# Refining an antibody against a BrnT family toxin

The target is a BrnT family toxin from Sphingomonadales.

Target sequence: MEFEWNDTKCESNIAKHGIDFVRAITIWRGDVIDPAASRQMPTETRLAALGTIGDDDLVICVVYALRQGFRRIISARRARRNERRYYQDQFGHGQ

Starting antibody Fv, with its heavy chain (HC) and light chain (LC) each numbered sequentially: VH: QVQLVQSGAEVKKPGASVKVSCKASGYTFTSYAIHWVRQAPGQGLEWMGRINFKNGMTKYAPRLQDRVTMTRDTSTSTVYMELSSLRSEDTAVYYCARSISDSDTPLLVWGQGTTVTVSS VL: DVVMTQSPLSLPVTLGQPASISCKSSQSYLKRYLSAFLNWFQQRPGQSPRRLIYKGSNRDSGVPDRFSGSGSGTDFTLKISRVEAEDVGVYYCMQNLDKVFTFGQGTRLEIK

Predicted structure:
């Protein structure tokens, strides 16, 4: 599945959250919690996925919309404490 | 300055295991991961995996995931790579390398390498 | 896994002449983003690898400006504008777009 985004939105996301969308999409190259990965995914306006960028340095939340054959990236931010804990419970074995 | 110092050379028999250490020293103000890369004699570089030092999370190359284990000791700033069920083709120099965080710029700092020889 | 293929595998060069090393990726799905995750390494004889280029074209500190990286999509190039004796060694491209890193086979640069 390919990605798309508005470049102005990407610039504002860098300014606000310090994350460009090229880095953000790498969450789908690792362990990701993604509602669209379920067997039955209803069509929704916006979905949120959790994954890591870098070498598992930072858990991020990526908001996107499903398009025909694409994920349109809307925003990417650092995961909140409860989101990080949930991610760790699914994939982490750290201390 | 960050430096990575690895344990000394090892000679092993087929079927044994080897455990190589990599100790980080110098100033470390950012989170980091330690990657392992090996190089068989006369051959290229092969990425084996990495461990995130802060959270202990690992990722292994699929070819090796059944035989490789990486651990860390936060009190000594040391990472360990253990390779089990050794074969002659595991004869190689094993490097640790550190990523510098936040800019997604991998493998900037390298250890000196550890030679592991597997022979009958 | 993404395969990185280098050419040539052996590159004899006359001192002071340019050298060019090609790296091609099997990445198809995310190829438009690959340049941001393309790295070049140098390994001098008997030494650990040293990173030269990251994010396709950025030189690391202390790397001479005769080294340059370029490319897009699946095709990347490392150029040395004027080869010096100290440039002898093996050069590797590497991608970190995936959580599983992969290196090219290496290009051995030698002085004629």
């Amino acid at each position: 599945m390919e990605f798309e985004w508005n470049d102005t939105k990407c610039e504002s996301n860098i300014a606000k959250h310090g994350i460009d969308f090229v880095r953000a999409i790498t969450i789908w190259r690792g362990d990701v919690i993604d509602p669209a990965a379920s067997r039955q995914m209803p069509t929704e306006t916006r979905l949120a996925a959790l994954g890591t960028i870098g070498d598992d340095d930072l858990v991020i939340c990526v908001v996107y919309a499903l398009r025909q054959g694409f994920r349109r990236i809307i925003s990417a931010r650092r995961a909140r404490r409860n989101e990080r804990r949930y991610y760790q419970d699914q994939f982490g074995h750290g201390q | 300055q960050v430096q990575l110092v690895q344990s000394g050379a090892e000679v092993k028999k087929p079927g044994a295991s080897v455990k190589v250490s990599c100790k980080a020293s110098g100033y470390t103000f950012t989170s980091y991961a330690i990657h392992w890369v090996r190089q068989a004699p006369g051959q290229g570089l092969e990425w084996m995996g990495r461990i995130n030092f802060k959270n202990g999370m690992t990722k292994y190359a699929p070819r090796l995931q059944d035989r490789v284990t990486m651990t860390r000791d936060t009190s000594t700033s040391t990472v360990y790579m253990e390779l089990s069920s050794l074969r002659s083709e595991d004869t190689a120099v094993y490097y640790c390398a550190r990523s510098i965080s936040d800019s997604d710029t991998p493998l900037l700092v390298w250890g000196q390498g550890t030679t592991v020889t597997v022979s009958s | 896994d993404v395969v990185m293929t280098q050419s040539p595998l052996s590159l004899p060069v006359t001192l002071g002449q340019p050298a060019s090393i090609s790296c091609k990726s099997s990445q198809s799905y995310l190829k438009r983003y690959l340049s941001a995750f393309l790295n070049w390494f140098q390994q001098r004889p008997g030494q650990s690898p040293r990173r030269l280029i990251y994010k396709g074209s950025n030189r690391d500190s202390g790397v001479p400006d005769r080294f340059s990286g370029s490319g897009s999509g699946t095709d990347f190039t490392l150029k040395i504008s004027r080869v010096e004796a100290e440039d002898v060694g093996v050069y590797y491209c590497m991608q970190n777009l995936d959580k599983v890193f992969t290196f090219g086979q290496g290009t051995r640069l030698e002085i004629k």

All structures and changes in binding here are predictions, not measurements.

## Trial 1: HC N55K

HC Asn55, in CDR-H2, only grazes target Asp56, Gln88, Gly94 and Gln95. Changing it to lysine is predicted to leave binding about the same, so the starting design remains the baseline, the best design so far.

The lysine hydrogen-bonds to the backbone of target Asp56 and Asp57 but forms no salt bridge, while LC Tyr29 stops packing against target Glu2. The new bonds may do little more than replace bonds to water.

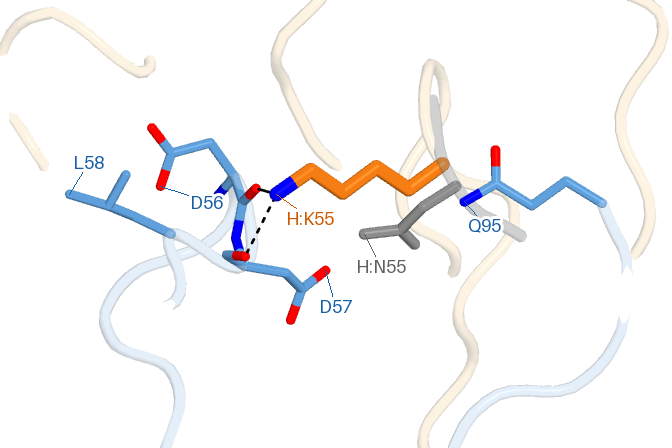
HC N55K near target Asp56, Asp57, Leu58 and Gln95, with the old side chain gray, the new one orange and target residues blue. In every panel, a dashed line is a polar contact in that particular model; the description keeps to bonds found in a majority of the models.

## Trial 2: HC D102W and LC Y33F

HC Asp102 has no stable target contact. LC Tyr33, in CDR-L1, lies against target Phe3, Trp5 and Ile25 and hydrogen-bonds to the Phe3 backbone. The double mutant is predicted to bind about as well as the baseline and is not kept.

The tryptophan reaches target Ile53 and Leu58, and the phenylalanine touches Trp5, Val22 and Ile25. The tyrosine's hydroxyl looks dispensable, although a gain from one mutation could mask a loss from the other.

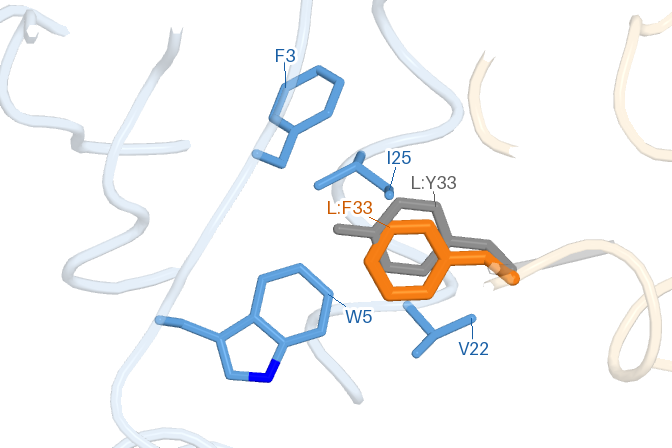
LC Y33F beside target Phe3, Trp5, Val22 and Ile25.

## Trial 3: HC N55L

HC Asn55, loosely placed near target Asp56 and the C-terminal tail, now becomes leucine. Predicted binding is essentially unchanged, and the baseline stays.

Leucine only brushes target Asp57, Gln88 and His93. With neither a charged nor a hydrophobic replacement helping, this position seems peripheral.

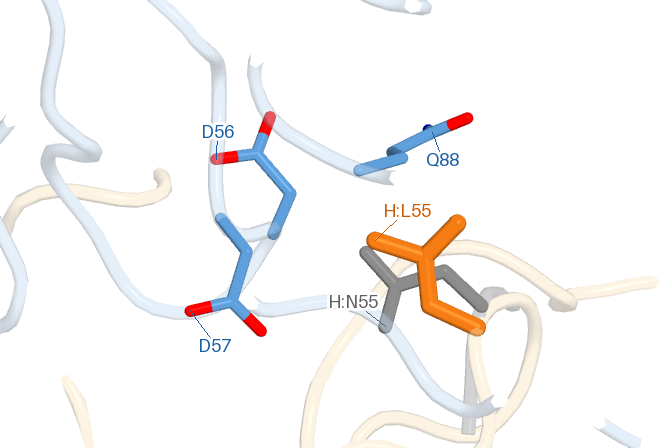
HC N55L with target Asp56, Asp57 and Gln88.

## Trial 4: HC L107F and LC R32K

HC Leu107 makes no lasting contact with the target, whereas LC Arg32 forms a salt bridge with target Glu2. These mutations are predicted to make little difference, and neither is retained.

Neither new side chain engages the target, so the salt bridge disappears even though lysine keeps the charge. That bridge probably contributes little.

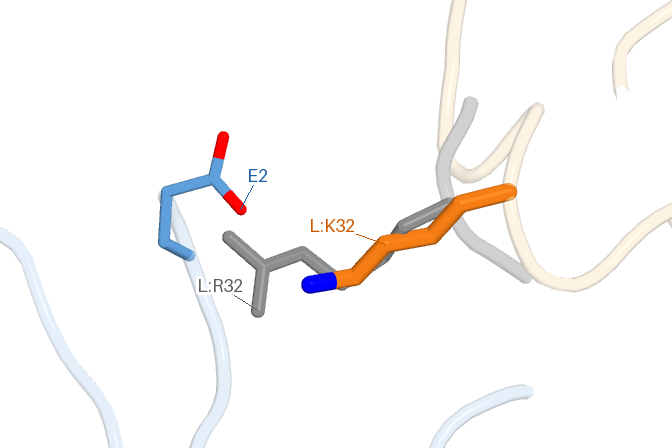
LC R32K and target Glu2.

## Trial 5: HC N52D and LC L30I

HC Asn52 hydrogen-bonds to target Asp57 and the backbone of Asp55 and Asp56. LC Leu30 rests on target Phe3 and Arg29. Together the mutations are predicted to impair binding, and both are dropped.

The aspartate loses those hydrogen bonds, while the isoleucine keeps target Phe3 and trades Arg29 for Ile25. Replacing a hydrogen-bond donor with a negative charge beside an acidic loop is the likelier problem, though neither mutation is tested alone.

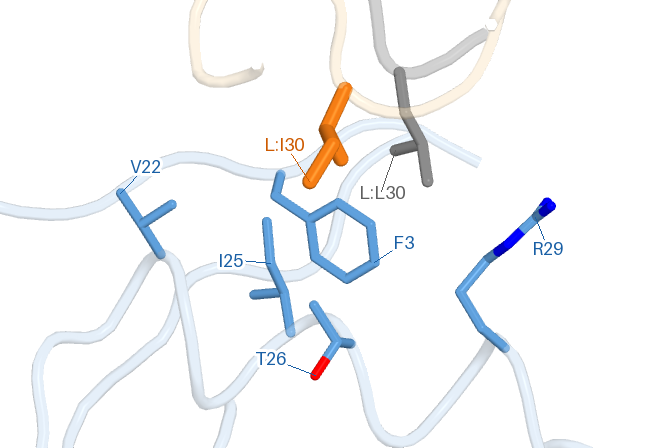
LC L30I among target Phe3, Val22, Ile25, Thr26 and Arg29.

## Trial 6: HC Y32H and HC M57F

HC Tyr32 has no consistent partner on the target, and HC Met57 only skims target Tyr87, Gln88 and Gly92. The pair is predicted to improve binding and becomes the new baseline.

HC His32 lies against target Asp56 and hydrogen-bonds to it through its own backbone, while HC Phe57 packs against target Asp57 and His93. Nearby, HC Ala33 and Arg50 gain hydrogen bonds to the acidic loop as HC Asn52 and Ser99 lose theirs to target Asp57 and Asp55. The smaller histidine may let that loop settle, and the rigid phenyl ring may support it better than methionine, but the credit cannot be divided.

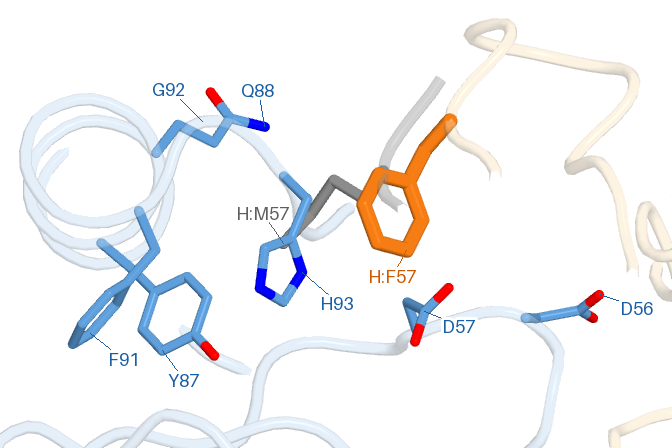
HC M57F with target residues including Asp57, Tyr87, Gln88 and His93.

## Trial 7: HC S31Y and LC D98Q

HC Ser31 lightly touches target Asp56, and LC Asp98, in CDR-L3, forms a salt bridge with target Arg29. This variant is predicted to bind far worse, so the baseline stands.

The tyrosine gains no firm contact. The neutral glutamine gives up the salt bridge, and LC Leu30 also loses its packing on target Arg29. The charge pair may hold that arginine in place for its neighbors, although a cost from the bulky tyrosine cannot be excluded.

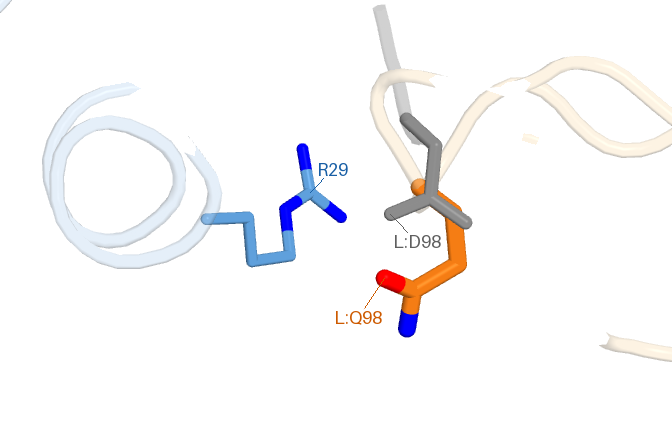
LC D98Q and target Arg29.

## Trial 8: HC S99N and LC L30W

In this baseline HC Ser99 has no stable target contact, while LC Leu30 still touches target Phe3 and Arg29. The mutations are predicted to boost binding, and both are carried forward.

The tryptophan spans target Phe3, Ile25, Trp28 and Arg29, and LC Ala36 now meets target Val22. Since the asparagine finds no partner, the likely explanation is that the broad indole covers this largely hydrophobic patch more fully than leucine. An indirect effect of HC S99N remains possible.

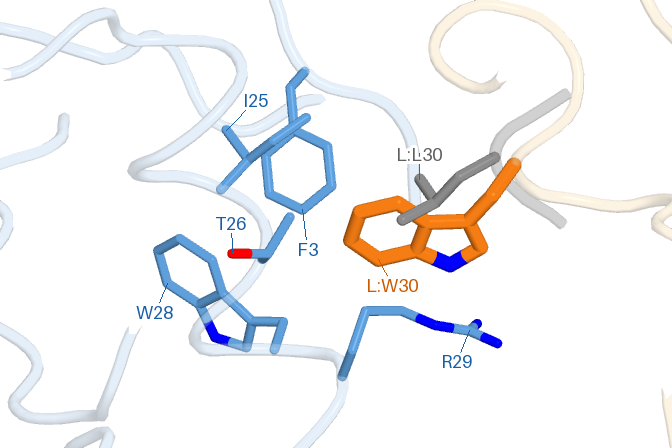
LC L30W beside target Phe3, Ile25, Trp28 and Arg29.

## Trial 9: LC Y29E

LC Tyr29 began against target Met1 and Glu2 but no longer holds either reliably. Glutamate here is predicted to improve binding and joins the baseline.

It hydrogen-bonds to the backbone of target Met1, and LC Leu97 gains packing on target Arg29. The gain belongs to this single mutation, perhaps because a negative charge suits the neighborhood of the target's positively charged N-terminus.

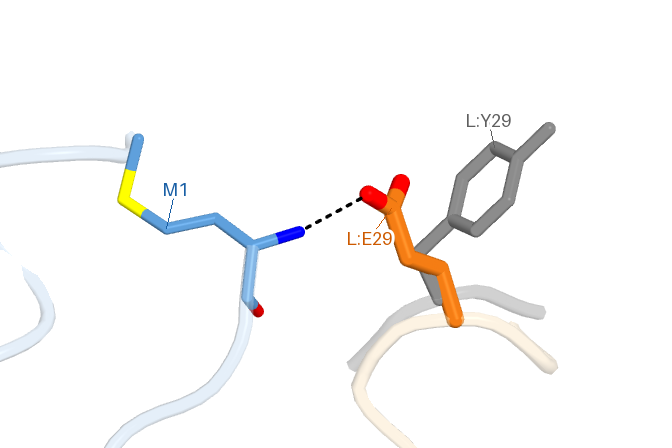
LC Y29E and target Met1.

## Trial 10: HC S103G and LC F101M

HC Ser103 sits against target Asp56, and LC Phe101 just reaches target Asp55. The variant is predicted to bind much like the baseline and is set aside.

Glycine loses the serine's contact, and methionine remains marginal, suggesting that neither original side chain is essential. The bond from LC Glu29 to target Met1 also disappears, so that bond alone may not explain the glutamate's benefit.

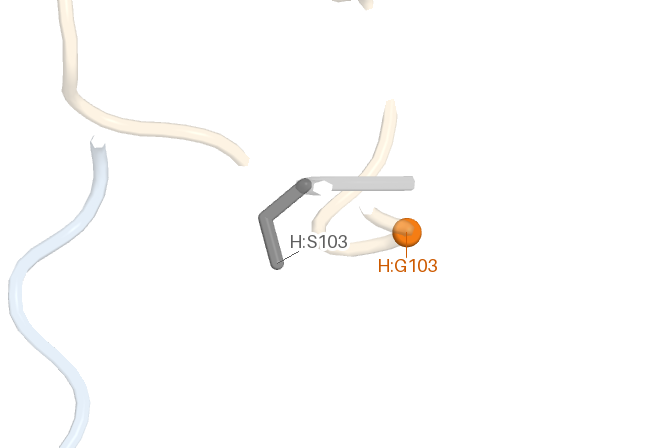
HC S103G, with the old binder overlaid on the new pose and no target residue near enough to draw.

## Trial 11: HC F57M and LC W30L

Both mutations restore starting residues. HC Phe57 contacts target Asp57 and His93, and LC Trp30 covers target Phe3, Ile25, Trp28 and Arg29. Reverting them is predicted to diminish binding, so the aromatics stay.

Methionine makes only glancing contacts, and leucine no longer reaches target Ile25 or Trp28. New contacts elsewhere, including a salt bridge from LC Glu29 to target Arg29, do not compensate. At least one of the two aromatics evidently matters.

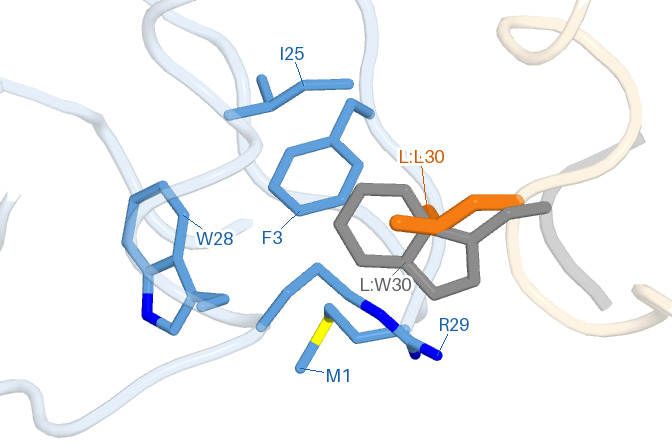
LC W30L with target Met1, Phe3, Ile25, Trp28 and Arg29.

## Trial 12: LC R32L and LC F37L

LC Arg32 pairs with target Glu2, and LC Phe37 presses on Val22 and Thr26 of a target helix. With leucine at both positions, the design is predicted to bind far worse and is discarded.

LC Leu32 has no lasting contact, and LC Leu37 only grazes target Thr26. Because losing the Glu2 salt bridge was tolerated in trial 4, suspicion falls mainly on the missing phenyl ring. Leucine is hydrophobic too, but may be too short.

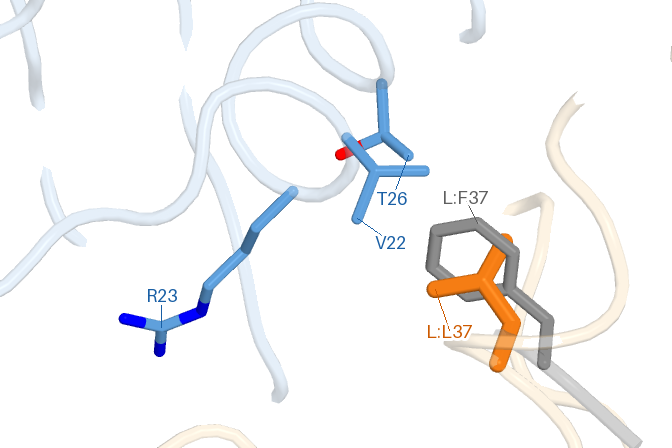
LC F37L facing target Val22, Arg23 and Thr26.

## Trial 13: HC N52Y and LC F37R

HC Asn52 hydrogen-bonds to the backbone of target Asp56, while LC Phe37 rests on target Val22 and Thr26. These mutations are predicted to impair binding severely, and the baseline holds.

Tyrosine lies along target Asp55 to Asp57, but HC Ser31 and His32 lose their hydrogen bonds to Asp56. Arginine only skims the helix, bringing positive charge near target Arg23. Crowding at the loop, lost packing at the helix, or both could be responsible.

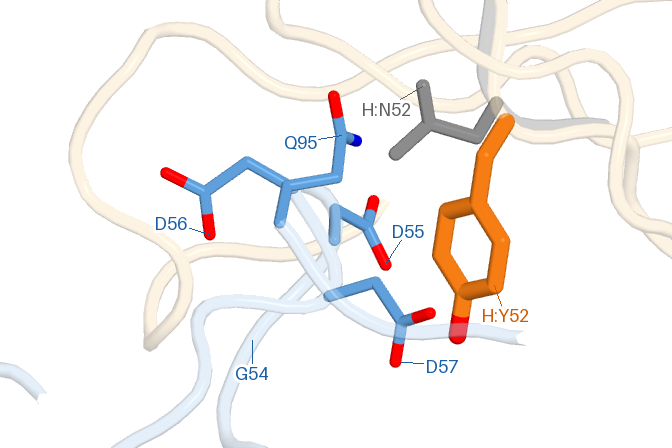
HC N52Y near target Gly54, Asp55, Asp56, Asp57 and Gln95.

## Trial 14: HC S103F and LC Y33Q

HC Ser103 touches target Asp56. LC Tyr33 nestles against target Phe3, Trp5, Val22 and Ile25 and bonds to the Phe3 backbone. The pair is predicted to diminish binding and is not kept.

Phenylalanine finds no stable partner, and glutamine retains only target Val22 and Ile25. Since losing the serine's contact was tolerated in trial 10, the tyrosine is probably the greater loss.

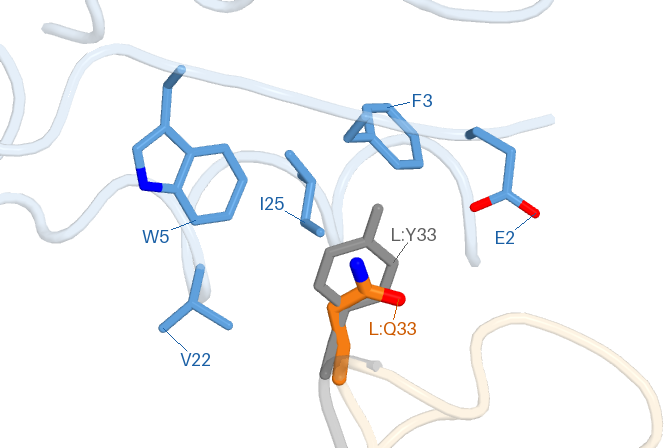
LC Y33Q with target Glu2, Phe3, Trp5, Val22 and Ile25.

## Trial 15: LC Y33I

LC Tyr33, with the same contacts to target Phe3, Trp5, Val22 and Ile25, now changes alone. The isoleucine variant is predicted to bind worse, so tyrosine stays.

Like glutamine, isoleucine loses target Phe3 and Trp5, so hydrophobicity alone seems insufficient. Phenylalanine kept Trp5 and was tolerated in trial 2, which points to the reach of an aromatic ring.

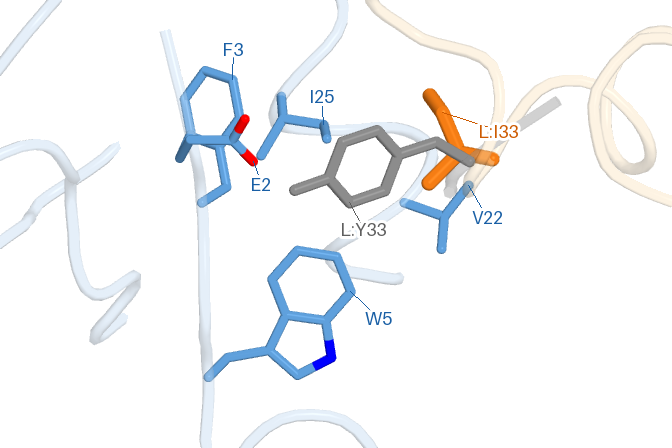
LC Y33I beside target Glu2, Phe3, Trp5, Val22 and Ile25.

## The resulting design

The best design is the one from trial 9. It carries HC Y32H, M57F and S99N with LC Y29E and L30W, and is predicted to bind far better than the start, with a confidently modelled interface.

Final sequence: VH: QVQLVQSGAEVKKPGASVKVSCKASGYTFTSHAIHWVRQAPGQGLEWMGRINFKNGFTKYAPRLQDRVTMTRDTSTSTVYMELSSLRSEDTAVYYCARNISDSDTPLLVWGQGTTVTVSS VL: DVVMTQSPLSLPVTLGQPASISCKSSQSEWKRYLSAFLNWFQQRPGQSPRRLIYKGSNRDSGVPDRFSGSGSGTDFTLKISRVEAEDVGVYYCMQNLDKVFTFGQGTRLEIK

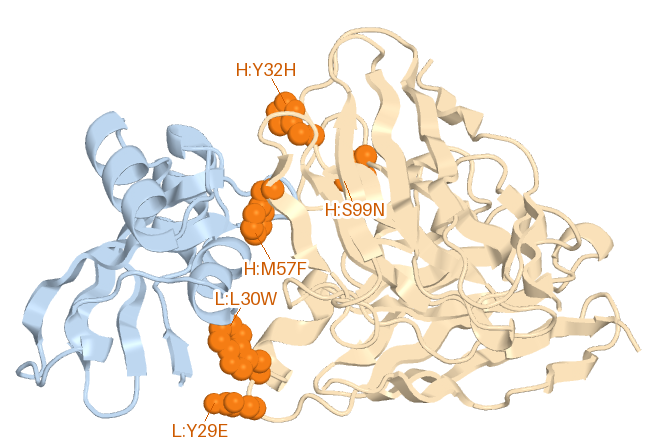
The final complex, with the target pale blue, the binder pale orange and side chains that differ from the start as orange spheres.

## What this target wants

On the target's helix and N-terminal segment, the predictions favor aromatic side chains from CDR-L1: LC Trp30 across target Phe3, Ile25, Trp28 and Arg29, LC Tyr33 reaching target Trp5, and LC Phe37 on target Val22 and Thr26. They also favor acidic residues around that patch, with LC Asp98 paired to target Arg29 and LC Glu29 near target Met1.

At the target's acidic loop, Asp55 to Asp57, the favored design offers hydrogen bonds from HC Ser31, His35 and Asn52 and from the backbone of HC His32 and Ala33, with HC Phe57 packed alongside. Changes at HC positions 55, 102 and 107 bring no predicted gain.

The predictions argue against replacing the CDR-L1 rings with aliphatic or polar side chains, neutralizing LC Asp98, or putting negative charge or bulk at HC position 52. Among these preferences, only those at LC positions 29 and 33 rest on single mutations; the others are inferred from paired mutations and modelled contacts.